# Mutating a minibinder against a pyrroline-5-carboxylate reductase domain protein

The target is pyrroline-5-carboxylate reductase catalytic N-terminal domain-containing protein.

Target sequence: MNITVIGRGHVGSGLSRRWQQAGHRVTALGREGGDASDAEVVVVAVPGDVIAAALRKVTGLAGQVTVDATNIYGTRDETYPSLSHQIKAVIGGPTAKSFSTVFAAAYEETDAQRITPSNLFAAEPGAKEVTERLIRDAGFDPLYVGDLDPGARLLENSSALTRALAAQIGPFFYRYGRPGEL

Starting binder, the first template: SSELVERLLERFEEAKEKMLEAMEEGDGEENEEAYDAFVDVLYDIFDEMEGQLTYAERDYMFEQMEEILNQ

This is the structural model for those sequences.
Amino acid sequence: MNITVIGRGHVGSGLSRRWQQAGHRVTALGREGGDASDAEVVVVAVPGDVIAAALRKVTGLAGQVTVDATNIYGTRDETYPSLSHQIKAVIGGPTAKSFSTVFAAAYEETDAQRITPSNLFAAEPGAKEVTERLIRDAGFDPLYVGDLDPGARLLENSSALTRALAAQIGPFFYRYGRPGEL
Amino acid sequence: SSELVERLLERFEEAKEKMLEAMEEGDGEENEEAYDAFVDVLYDIFDEMEGQLTYAERDYMFEQMEEILNQ
Repeated sequence: MNITVIGRGHVGSGLSRRWQQAGHRVTALGREGGDASDAEVVVVAVPGDVIAAALRKVTGLAGQVTVDATNIYGTRDETYPSLSHQIKAVIGGPTAKSFSTVFAAAYEETDAQRITPSNLFAAEPGAKEVTERLIRDAGFDPLYVGDLDPGARLLENSSALTRALAAQIGPFFYRYGRPGEL
Repeated sequence: SSELVERLLERFEEAKEKMLEAMEEGDGEENEEAYDAFVDVLYDIFDEMEGQLTYAERDYMFEQMEEILNQ
């Protein structure tokens, strides 16, 4: 797929490498912005606090399937139910949220794990299959938590737990297993 | 380090203050420009956090930045 990644931090650059290795055509945009007219999928990988500013610098955002890979580090614009809804208000396409419970520092280690790590996602129906493919191509097992509303906010609310654990043990993988399968 | 964390938090607070001062008499366009200038500082702070801070230090930074924003 033609993927435009908005953001060149550790998340954006890390996902770009993983998707390029999987055979996708990836265009990564920095804070200077650029054109997304050729994108089949737009991935937003900037800090949550800068979403509005980052999207204003990108032309050609016109209803593409969108994956929100942002994390909140400060406050959010509470006029939206979630950061994903804020992104959707600008881009207008089917929207998902993913990659908020995984660490960019560990992306290159997924293939070496005994069990494929989990990656939770929320998605509107029109974004679900694309997002599952991108999660698998990044080396994770997708776990669907429901539609964007309320799923995107649920994933945001889990960030405090993820940060608290990483403060104790460093970057880690979640792996959700059914009883009897671990 | 605690020195780097203190320095980054000081930069963050100063940048927030500059933005708010610029907005006191601004219109919608001037307010957007003031916010964009603050965003440039945010990008630099986030790059330093990801490049130089431990996960414990990042968690502390997040808590302190949230506190500053809620003042």

All structures and outcomes here are computed predictions, untested by experiment.

## D44E, F62M and L69W

Problem: What do D44E, F62M and L69W do to the binder?

Solution: Predicted binding is reduced. In the template, D44 forms a salt bridge with target R31, F62 rests against target Y73 and R163, and L69 grazes target G74 and T75. The mutant cannot be placed reliably, leaving the cause unclear.

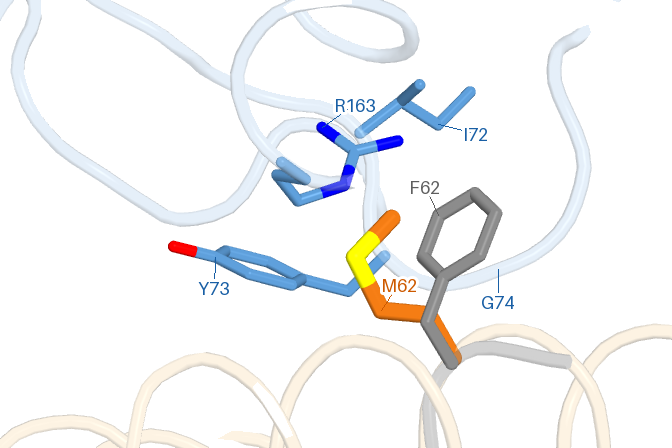
F62M beside target I72, Y73, G74 and R163, with the old side chain gray, the new orange and the target blue. Only one of the repeated predictions is pictured each time, with dashes for its possible hydrogen bonds; the text follows the consensus of the predictions, so the two can differ.

## E50R and E66I

Problem: How does the template respond to E50R and E66I?

Solution: Predicted affinity decreases, and no dependable binding mode emerges. E50 hydrogen-bonds to target H10, including its backbone, while E66 only brushes target G74. Arginine probably cannot replace glutamate as a hydrogen-bond acceptor, though neither mutation is isolated.

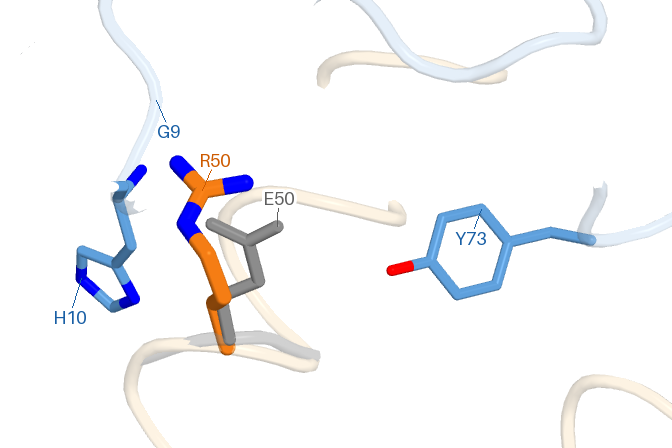
E50R, overlaid on the template's pose, near target G9, H10 and Y73.

## F62A and L69K

Problem: What follows from F62A and L69K in helix 3?

Solution: Predicted binding is greatly improved, and this mutant becomes the template. Where leucine hardly reached, K69 forms a salt bridge with target D49 and a hydrogen bond to the target Y73 backbone. A62 still touches target Y73 and R163, and binder M49 now meets Y73 too. Both the charge pairing and the reduced bulk may contribute.

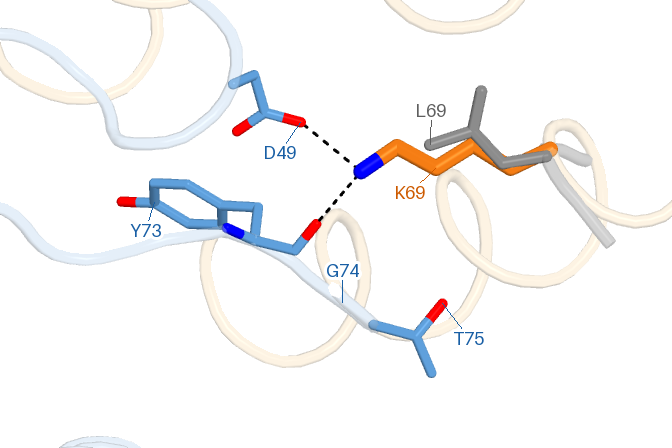
L69K with target D49, Y73, G74 and T75.

## G51N and D59H

Problem: Do G51N and D59H alter binding?

Solution: The pair is predicted to be neutral, so the template stays. N51 hydrogen-bonds to target H10, which glycine only skimmed. H59 loses aspartate's salt bridge with target R163 but adds contact with target A164, so gains and losses may cancel.

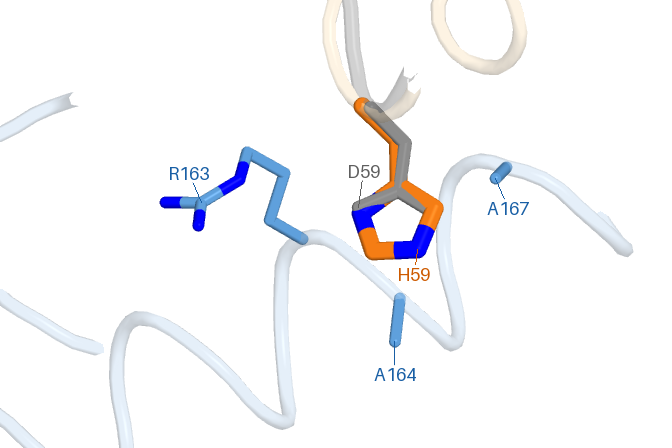
D59H with target R163, A164 and A167.

## V39W and D40Q

Problem: What happens with V39W and D40Q in helix 2?

Solution: This mutant is expected to be a much weaker binder, and its placement is uncertain. V39 sits against target V50 and A53, where tryptophan may not fit. Uncharged glutamine also cannot keep D40's salt bridge with target R31.

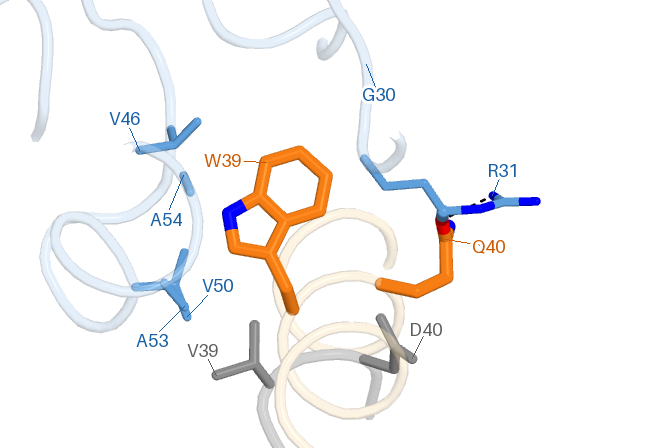
V39W and D40Q near target R31, V50 and A53.

## F46S, A56P and D59H

Problem: How does D59H fare alongside F46S and A56P?

Solution: Predicted affinity increases, and all three enter the template. F46 touched target P47, D49 and Y73, whereas S46 keeps only P47. P56 retains alanine's contact with target A167, and H59 leaves target R163 to lie against A164 and A167. Binder L42 and Y43 newly reach target D49 and P47, respectively, suggesting that helix 2 settles differently around the smaller serine.

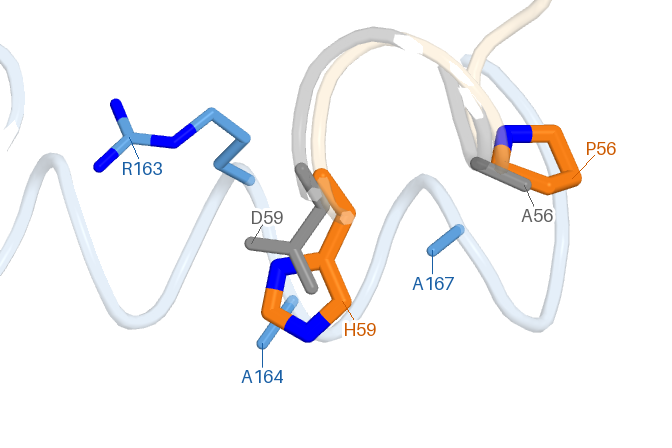
D59H and A56P with target R163, A164 and A167.

## Y35E, Y43H and M49L

Problem: What is the effect of Y35E, Y43H and M49L?

Solution: The combination is predicted to diminish binding. E35 gains a salt bridge with target R56 and L49 keeps contact with target Y73, but H43 lacks tyrosine's contact with target V50. Binder V39 and S46 also lose target A53 and P47, respectively. The lost packing may outweigh the added charge pairing.

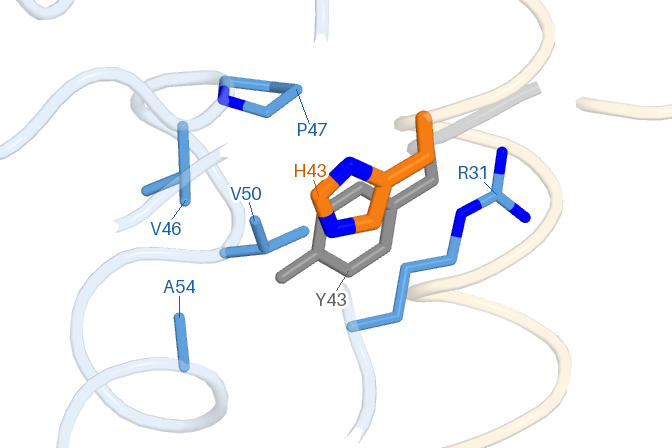
Y43H among target R31, V46, P47 and V50.

## M65T and E66L

Problem: Where do M65T and E66L lead?

Solution: Predicted affinity decreases sharply, and the binder shifts. Position 65 moves from target Y73 to D49, and position 66 from target G74 and T75 to T75 and D77. Binder M49 also leaves target Y73, so losing methionine packing around that ring is a plausible cause.

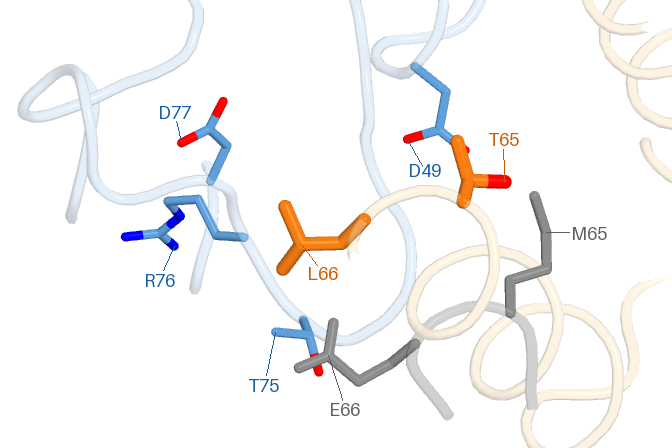
E66L and M65T near target D49, T75, R76 and D77, with the old binder overlaid on the new pose.

## G51N and E66D

Problem: What does G51N do when paired with E66D?

Solution: Predicted binding is improved, and both mutations are kept. N51 again hydrogen-bonds to target H10. E66 simply lay against target G74 and T75, while the shorter D66 hydrogen-bonds to T75's backbone and side chain. G51N's earlier neutral pairing hints that E66D matters more, but the template has since changed.

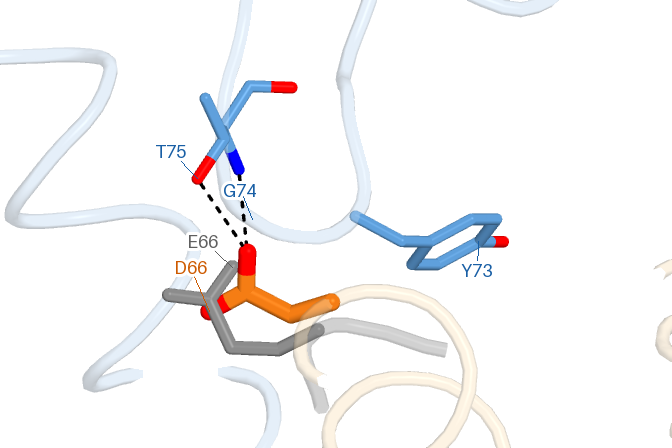
E66D beside target Y73, G74 and T75.

## D44E, P56F and A62L

Problem: How do D44E, P56F and A62L affect the template?

Solution: They are predicted to be strongly deleterious, leaving no trustworthy arrangement of the complex. P56 contacts target A167 and A62 contacts target Y73 and R163, so larger residues may crowd helix 3. Lengthening D44 could also disturb its salt bridge with target R31.

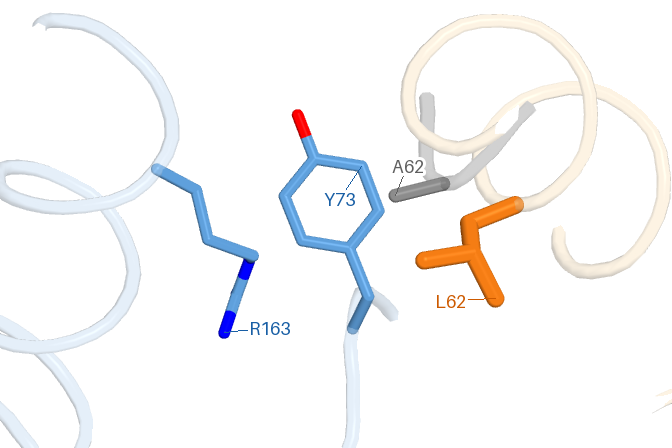
A62L with target Y73 and R163.

## G28L, V39A and D66G

Problem: What comes of G28L, V39A and D66G?

Solution: This mutant is expected to be a stronger binder and becomes the template. A39 keeps target V50 but releases A53, G66 gives up the hydrogen bonds to target T75, and position 28 still makes no lasting contact. These changes do not explain the gain. It may arise elsewhere, as binder E32 gains a salt bridge with target R56 and binder Y35 hydrogen-bonds to the target D49 backbone.

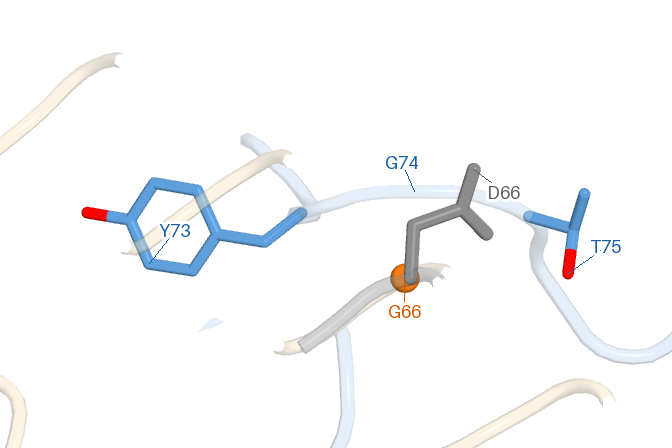
D66G beside target Y73, G74 and T75.

## R7Y, D40E and L42V

Problem: Do R7Y, D40E and L42V make a difference?

Solution: Predicted binding is essentially unchanged, and the template stands. Position 7 stays off the interface. E40 keeps the salt bridge with target R31 but loses a backbone hydrogen bond, while V42 retains target V50 and adds P47.

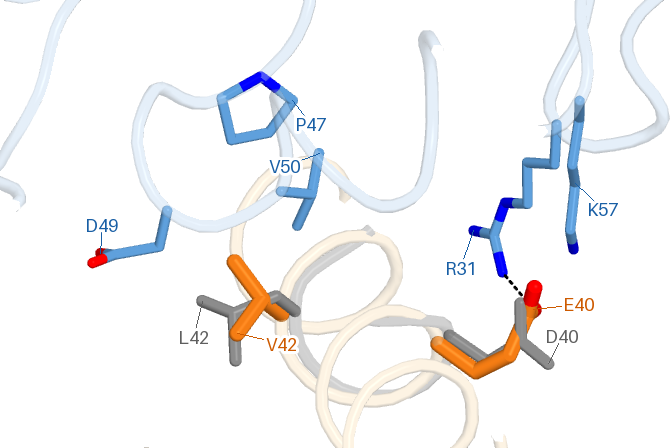
L42V and D40E near target R31, P47, V50 and K57.

## D40E and M65E

Problem: What if D40E comes with M65E?

Solution: Predicted binding is greatly reduced, with no reliable placement. D40E was just tolerated, so suspicion falls on M65E, which puts a charge where hydrophobic methionine lay against target Y73.

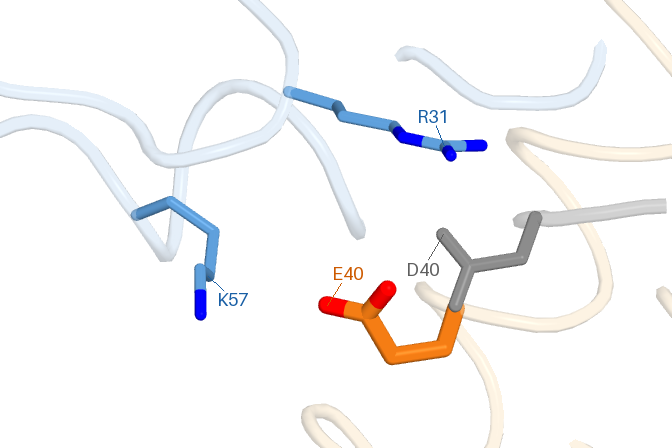
D40E with target R31 and K57.

## S1P and D40E

Problem: And if D40E comes with S1P?

Solution: Predicted affinity holds about steady, and neither is adopted. Position 1 has no stable target contact. E40 forms salt bridges with target R31 and K57, while binder D36 loses its own with K57. This further implicates M65E in the previous mutant.

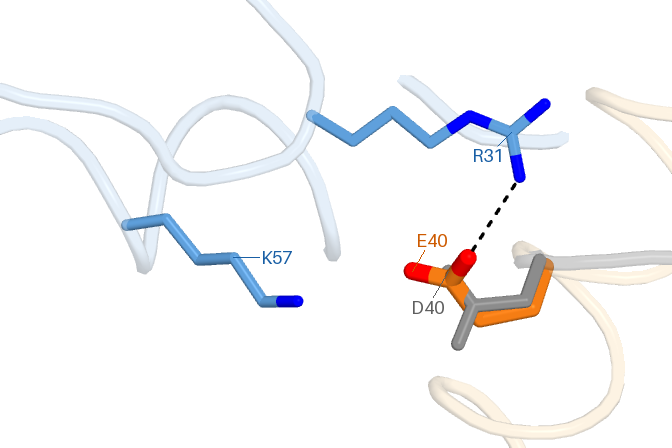
D40E alongside target R31 and K57.

## N51D and N70S

Problem: How do N51D and N70S compare with the template?

Solution: They are predicted to be neutral and are not kept. D51 preserves the hydrogen bond to target H10. S70 loses asparagine's hydrogen bond to target T75, which appears dispensable.

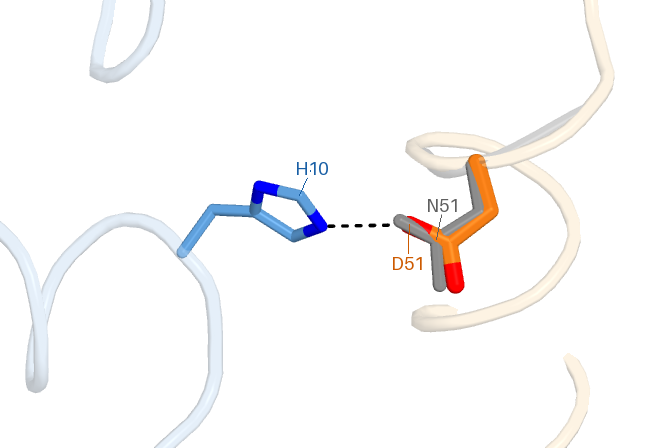
N51D beside target H10.

## S46P, A62Y and N70W

Problem: What results from S46P, A62Y and N70W?

Solution: The set is predicted to diminish binding severely. Position 46 goes from grazing target P47 to touching Y73, Y62 keeps target Y73 and R163, and W70 still hydrogen-bonds to target T75. However, binder M49 loses target Y73, and binder K69 its salt bridge with target D49. Proline may distort helix 2, or tyrosine may crowd the interface.

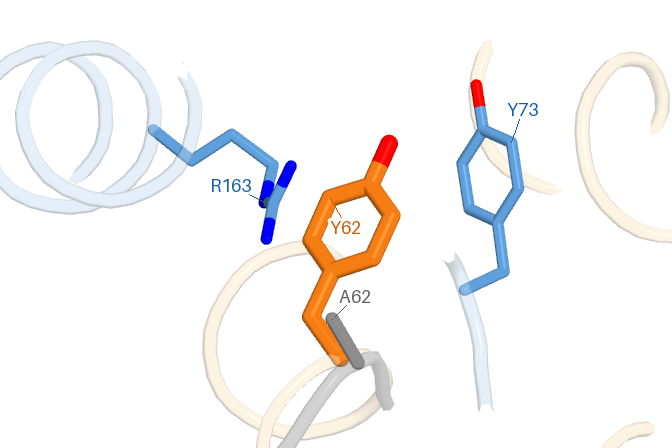
A62Y with target Y73 and R163.

## E32D and Y55W

Problem: What changes with E32D and Y55W?

Solution: Predicted binding is about the same, so the template remains. D32 preserves the salt bridge with target R56. W55 covers target F103, A166 and P171 as tyrosine did and adds G170, suggesting that either ring suits this patch.

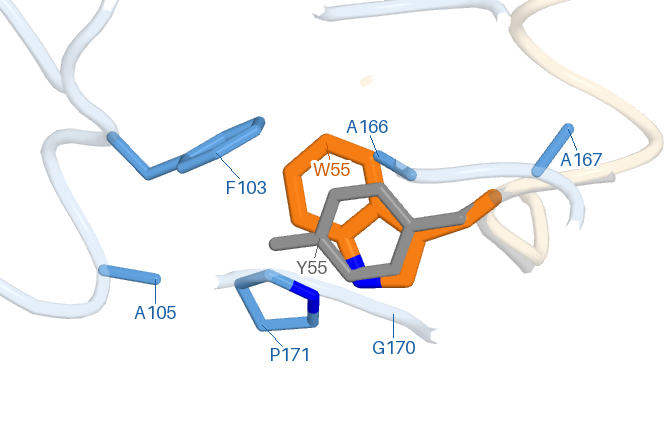
Y55W among target F103, A166, G170 and P171.

## What this target wants from a binder

The best design carries G28L, V39A, F46S, G51N, A56P, D59H, F62A, E66G and L69K. It is expected to be a much stronger binder than the start, and its interface is modelled with confidence.

Final sequence: SSELVERLLERFEEAKEKMLEAMEEGDLEENEEAYDAFADVLYDISDEMENQLTYPERHYMAEQMGEIKNQ

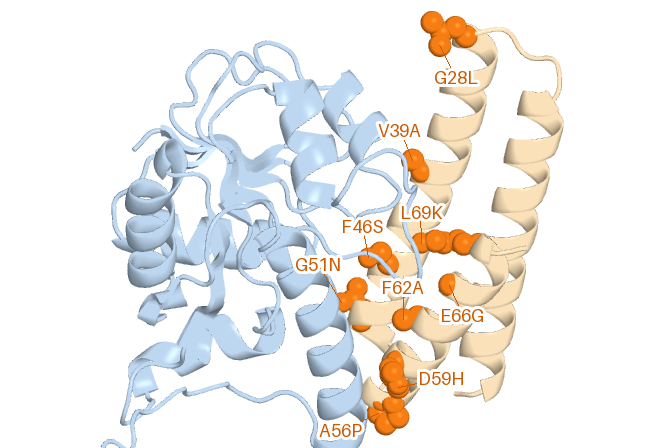
The final complex, with the target pale blue, the binder pale orange and side chains that differ from the start as orange spheres.

The predictions favor a hydrophobic center, with binder A39, L42 and Y43 against target V50, and binder M49 and M65 against target Y73. An aromatic residue at binder position 55 covers target F103, A166 and P171, while binder P56 and H59 meet target A167.

Around this center, they favor complementary polar groups: acidic residues at binder positions 32, 36, 40 and 44 facing target R56, K57 and R31, hydrogen-bond acceptors at 50 and 51 for target H10, and lysine at 69 for target D49 and the nearby loop backbone.

Small residues at binder positions 39, 46 and 62 accompany predicted gains. The predictions disfavor bulk at 39 or 62, proline at 46, a large hydrophobic residue at 66 and, most clearly, a polar or charged replacement for M65. Because every mutant combines mutations, these preferences remain inferences.